Side-chain swaps in a minibinder against a putative restriction endonuclease domain-containing protein

Our target is a bacterial putative restriction endonuclease domain-containing protein.

Here is the target sequence: MEITNINQLDFTSSLYTYADYILWKFKQRVEILKGRIFKMSAPSIVHQDISRNLTISLTPFFKHTKCKLFYAPFDVVLKNKEGKEDTVVQPDICIVCDPAKLADGKRCLGAPDLVIEILSPGNTKRDIDDKFRLYEEVGVSEYWIVRPEDKEVNIFVLEGNRYIGLAPVAKGKIIHSVKFPSLSINTNDIFE

And here is the starting minibinder: SREEEVIALFKRAQGLFQRASNINKNSGPGDKDALRKVKAIIKEFEKVFKEFKRKAKGLDFIEFEDVLNAALRVAKVMKRRLEQ

Backbone model:
Amino acid sequence: MEITNINQLDFTSSLYTYADYILWKFKQRVEILKGRIFKMSAPSIVHQDISRNLTISLTPFFKHTKCKLFYAPFDVVLKNKEGKEDTVVQPDICIVCDPAKLADGKRCLGAPDLVIEILSPGNTKRDIDDKFRLYEEVGVSEYWIVRPEDKEVNIFVLEGNRYIGLAPVAKGKIIHSVKFPSLSINTNDIFE
Amino acid sequence: SREEEVIALFKRAQGLFQRASNINKNSGPGDKDALRKVKAIIKEFEKVFKEFKRKAKGLDFIEFEDVLNAALRVAKVMKRRLEQ
């Protein structure tokens, strides 16, 4: 049966895969986290401002490298330990340095090297924790959580199979990436 | 200035980490040449990081120190991977 309306999906108990996702014929955006589907809310003006400012600040660092910067909407497909593609996310911003992951010309197949998520007021602690564990598990090398209300950035770096957190970087300070040593971002440019 | 010296040490340590990361990415467990190189880089990184901490004493460089501490821990994981 062709899925043409988002309400034909079961948001409570059914499990979906990327193979399901690519057949859907509706315009609303959803994410799949370990088989469970979640509706994406429209970004606020603040979220859009921060996303734009980050993209502008990040672009020069990757322009002449093998890495590519992507911003939402952009699908990232992730496998569980059994190799099942049970996760489809659209990070606000990501950096992909392995061209093999971009081979189909449409999406990232596998973990990006850097993921940046900008929180919205509707994000629960559970939503934040679930994304954190997901990115840690699939091997995203560096993960930034941007907190607009606090005007700060939390940075996590993968050490083996676990994230270690840096001290929060508040507005007025400079972000220095561990994974990308030449990458530095003045948080005043992010949180105008 | 002392602040300029601290920033220079930070950048030098970042460069050492980048070199170790590049070697690790292009190698695997049992690569004795890569292991030797990564060990030498970690030793130099520790020397530079120790000097960074000495020169930064009493200055506000905590976010820089956090970055170098994380980089060193990640570099040691690279070494352990190559030792397997």

Nothing here is measured in the laboratory; the structures and binding effects are all computational predictions.

1. We begin with three swaps in the binder's first helix, I7→L, R12→K and Q14→M, and the prediction is an improvement on the starting design. Positions 7 and 12 make no lasting contact with the target, before or after. At position 14, glutamine rests against target P181 and hydrogen-bonds to its backbone, while methionine keeps only the packing. Binder V67 also loses touch with target V178. These contacts don't explain the gain, and we can't credit any one swap. All three carry forward into our baseline, the best design so far.

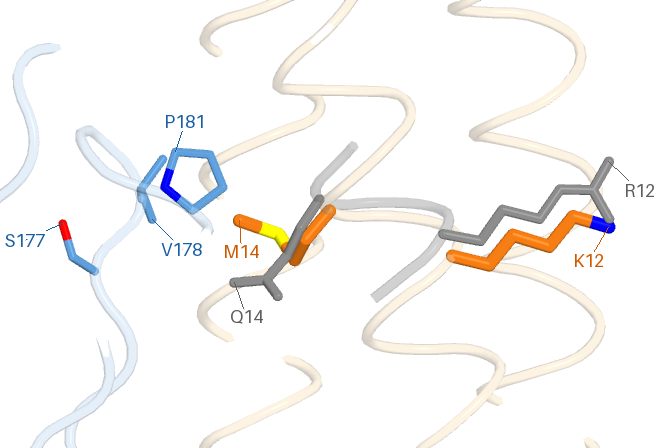
Binder swaps Q14→M and R12→K are shown with target S177, V178 and P181, with old side chains in gray, new ones in orange and target residues in blue. Throughout, dashed lines are the polar contacts of just the one model drawn; the text goes by what most predictions agree on, which may be fewer bonds.

2. The M14→R variant is a keeper, predicted to bind far better than the baseline. Methionine only leans on target P181. Arginine keeps that contact, packs against target H176, and forms hydrogen bonds to the target's H176 and S184 and to the backbone of its S177, P181 and L183. The likely reason is that arginine ends in a broad, flat group that donates hydrogen bonds in several directions, which suits a loop with exposed backbone carbonyls. R14 joins the baseline.

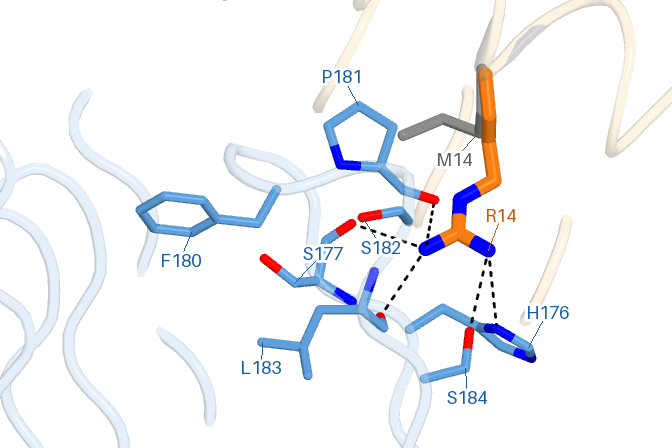
Binder swap M14→R is shown with target H176, S177 and the stretch from F180 to S184.

3. In this binder, combining D66→I, A70→I and R73→Y sharply reduces predicted binding. All three sit in helix 3. In the baseline, D66 touches target L166 and hydrogen-bonds to the backbone of target A167, and A70 lies against target V178. Binder R73 packs along target E159 and I164, forming a salt bridge with the glutamate. The variant can't be placed reliably on the target, so we have no new contacts to read. Lost polar interactions or added bulk could be responsible, and the baseline stays as it is.

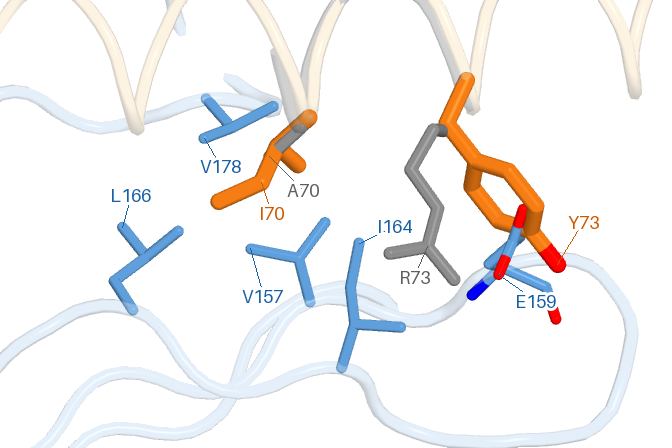
Binder swaps A70→I and R73→Y are laid onto the baseline pose, with target V157, E159, I164, L166 and V178.

4. The E63→K swap, also in helix 3, seems to hurt badly in the predictions. The binder's glutamate forms a salt bridge with target K173, and with lysine there, no dependable binding arrangement emerges. Reversing the charge would put two positive side chains close together, so repulsion is a plausible cause, quite apart from the loss of the bridge. We keep E63.

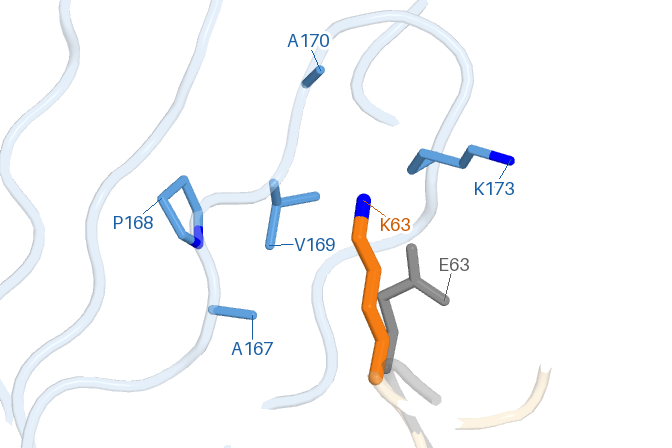
Binder swap E63→K is shown with target A167, P168, V169, A170 and K173.

5. For Q18→E, in helix 1, computed affinity shows no real departure from the baseline. Glutamine and glutamate are nearly the same size and shape, and both sit against target P181. That contact apparently tolerates a negative charge without profiting from it, so Q18 stays.

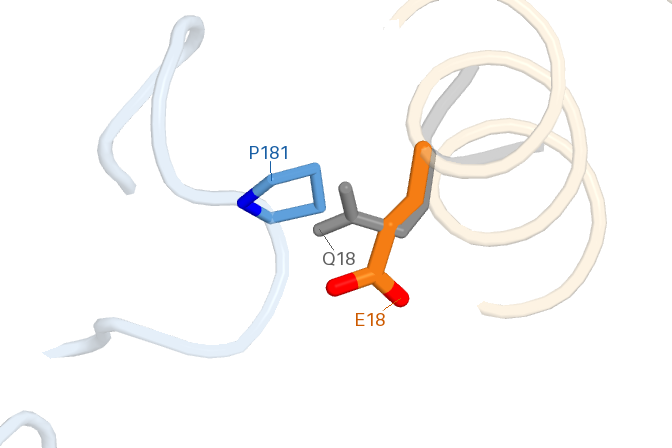
Binder swap Q18→E is shown beside target P181.

6. Next come Q18→D, D66→L and R73→M together, and the prediction is a large regression from the baseline. The original residues touch target P181 from helix 1, and target L166, A167, E159 and I164 from helix 3. Where this variant would sit is uncertain. Leucine has no side-chain group to hydrogen-bond with target A167, and methionine has no charge to pair with target E159. Either loss could matter, as could the shorter side chain at binder position 18. We take none of the three forward.

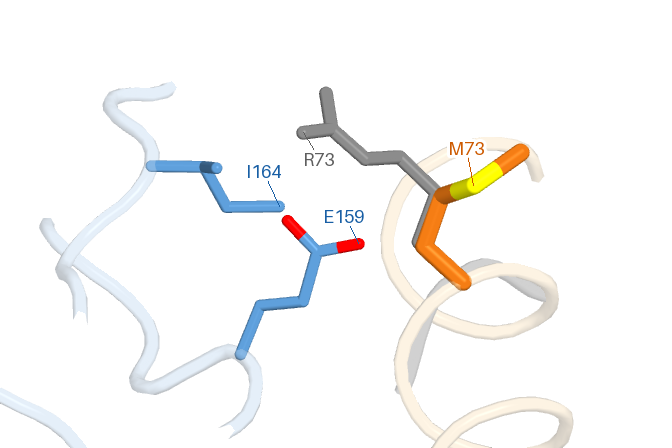
Binder swap R73→M is laid onto the baseline pose, with target E159 and I164.

7. The R14→K variant is one to drop, as it is expected to bind worse than the baseline. Lysine still packs against target P181 and hydrogen-bonds to its backbone, but arginine's links to target H176, S177, L183 and S184 are gone. Both side chains are positive, so charge alone appears insufficient. What probably counts is the reach and spread of arginine's hydrogen-bond donors.

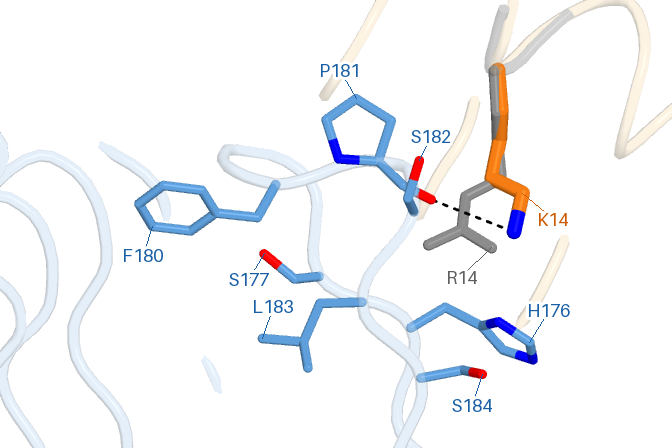
Binder swap R14→K is shown with target residues including H176, S177, P181, L183 and S184.

8. In this binder, E63→D leaves predicted binding about where it is. Aspartate is one carbon shorter, and in place of the salt bridge to target K173 it only grazes that lysine and target A167. The bridge itself therefore looks dispensable, which suggests that the trouble in variant 4 comes from introducing a positive charge. With nothing gained, we stay with E63.

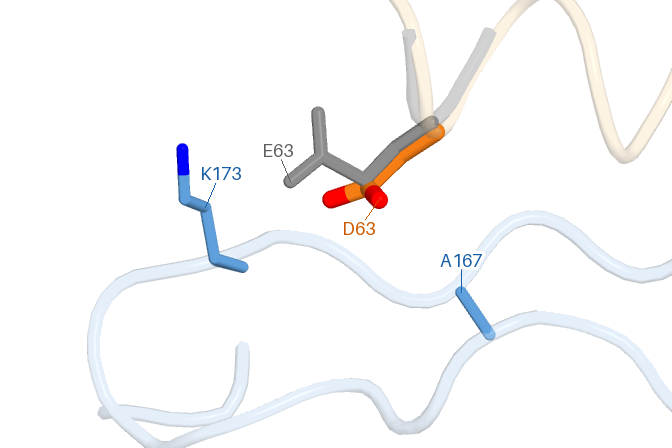
Binder swap E63→D is shown with target A167 and K173.

9. The R73→Y swap, now on its own, seems to hurt predicted binding a great deal. Arginine lies along target I164 and E159 and pairs with the latter's charge, whereas the tyrosine variant finds no convincing position on the target. A rigid, neutral ring is presumably a poor substitute for a flexible chain with a positive tip. This swap could be enough to account for variant 3, though that doesn't clear the other two swaps made there. R73 remains.

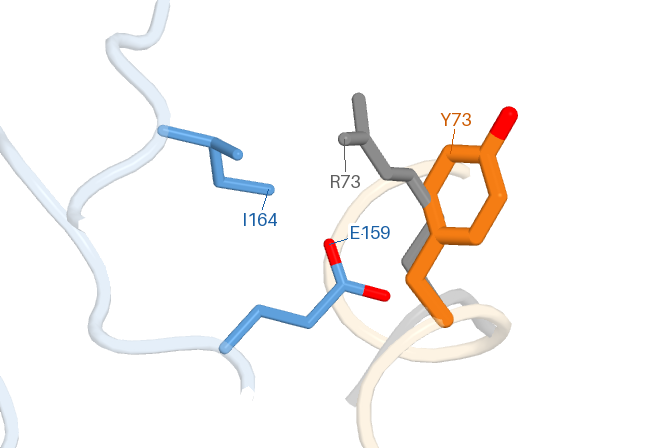
Binder swap R73→Y is shown with target E159 and I164.

10. For R14→A, computed affinity shows a steep decline from the baseline. Arginine ties helix 1 to target H176, S177, P181, L183 and S184, and alanine's methyl group can supply none of those side-chain hydrogen bonds. The modelled complex is too uncertain to inspect, but the result fits the idea that R14 is an anchor. The baseline is unchanged.

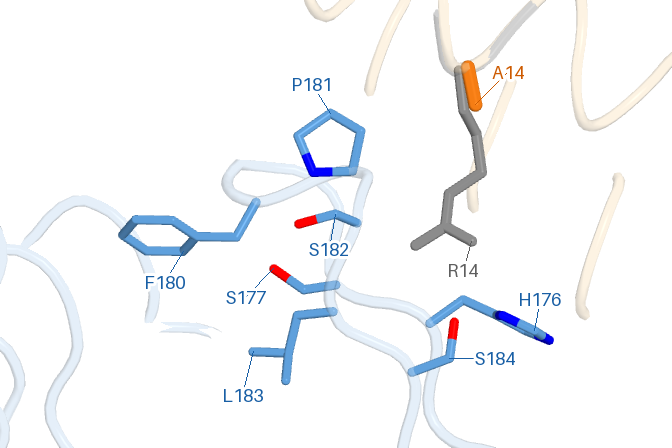
Binder swap R14→A is laid onto the baseline pose, with target H176, S177 and F180 through S184.

11. Now we take F64→E, in helix 3, and the prediction is an improvement on the baseline. Phenylalanine simply packs against target H176, while glutamate keeps the packing and adds a hydrogen bond. A histidine ring has polar nitrogens as well as a flat face, so a partner that can hydrogen-bond with it plausibly suits it better. Meanwhile binder E63 loses its salt bridge to target K173, another sign that this bridge is optional. E64 enters the baseline.

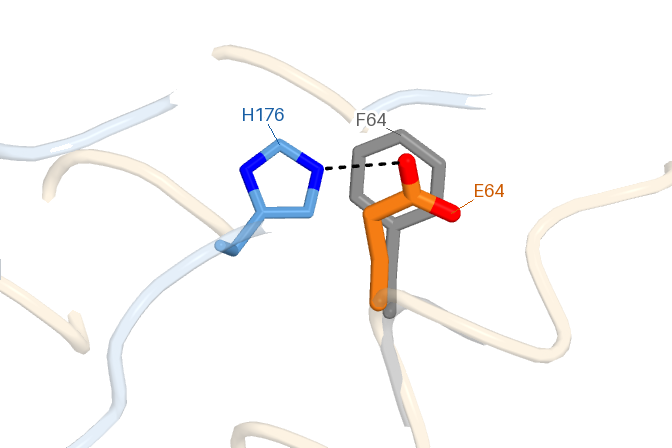
Binder swap F64→E is shown beside target H176.

12. The F17→I variant is one to drop, with weaker modelled binding than the baseline. From helix 1, phenylalanine reaches target K179 and P181, but isoleucine holds no consistent contact with the target. Being hydrophobic is apparently not enough here. The shorter, branched side chain probably can't span the gap to the proline ring and the lysine's carbon chain.

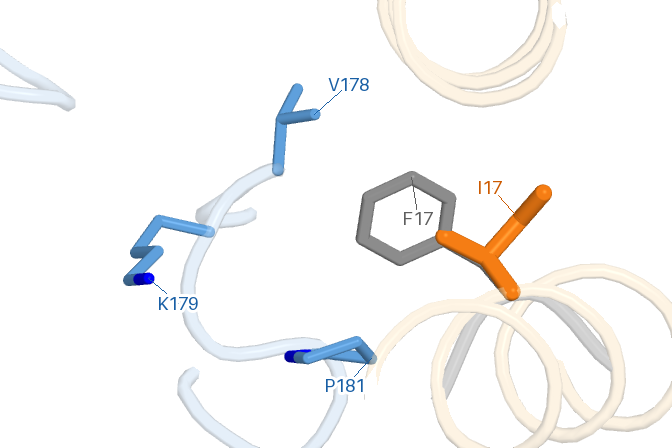
Binder swap F17→I is shown with target V178, K179 and P181.

13. In this binder, R14→Q reduces predicted binding. It restores the starting residue, which again touches target P181 and hydrogen-bonds to its backbone, but misses target H176, S177, L183 and S184. Like lysine, glutamine seems able to do only part of arginine's job, so we keep R14.

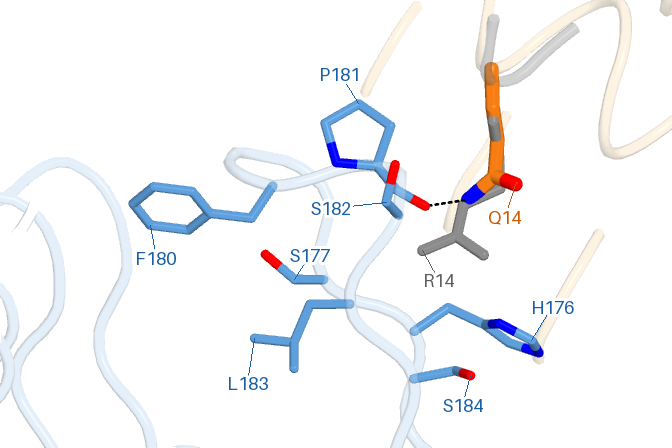
Binder swap R14→Q is shown with target H176, S177 and F180 through S184.

14. The R14→A swap, this time on the baseline carrying E64, seems to hurt predicted binding severely. Arginine's hydrogen bonds disappear, and alanine only brushes target P181. Other contacts shift too: binder F17 trades target K179 for target V178, and binder V74 also loses target K179. We can infer that R14 helps seat the surrounding interface, and that E64 can't make up for its absence. The variant is set aside.

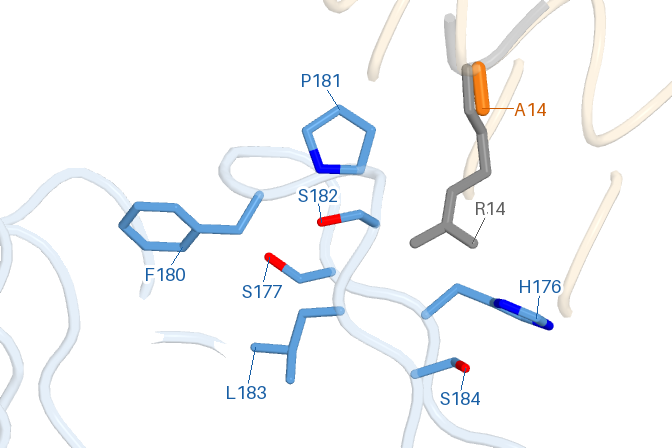
Binder swap R14→A is shown with target residues including H176, S177, P181, L183 and S184.

15. For E4→K, near the start of helix 1, computed affinity is about level with the baseline. Neither side chain makes sustained contact with the target. That probably explains why this charge reversal is tolerated when the same swap at binder position 63, beside a target lysine, is so costly. E4 stays.

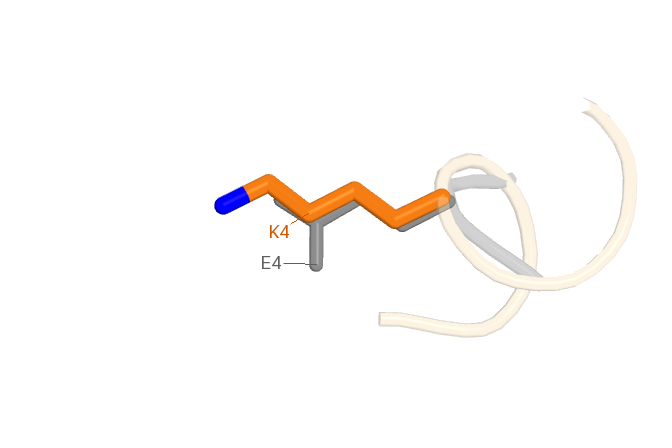
Binder swap E4→K is shown with no target residue close enough to draw.

The best design overall is variant 11, which carries I7→L, R12→K, Q14→R and F64→E relative to the start. It is predicted to bind far better than the starting design, and its interface is modelled with confidence.

Here is its sequence: SREEEVLALFKKARGLFQRASNINKNSGPGDKDALRKVKAIIKEFEKVFKEFKRKAKGLDFIEEEDVLNAALRVAKVMKRRLEQ

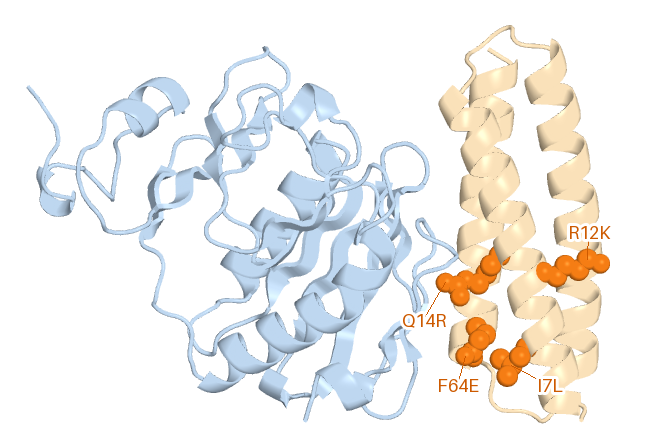
The whole final complex is shown with the target in pale blue, the binder in pale orange and the side chains that differ from the start as orange spheres.

So what does this target want from a binder? On helix 1, the predictions favor arginine at position 14, hydrogen-bonding to the target backbone around P181 and to target S184. Methionine, lysine and glutamine all fall short there, and alanine falls far short. They also favor phenylalanine over isoleucine at position 17, where the ring reaches target K179 and P181. Position 18 accepts either glutamine or glutamate.

On helix 3, the predictions favor glutamate at position 64 as a hydrogen-bond partner for target H176, and arginine at position 73 against target E159 and I164. Position 63 accepts either acidic residue. Larger hydrophobic side chains at positions 66 and 70 appear only alongside the loss of R73, so their own effect remains open. The swaps to avoid are those that give up R14, shorten F17, put tyrosine in place of R73, or set a lysine at position 63 facing the target's K173.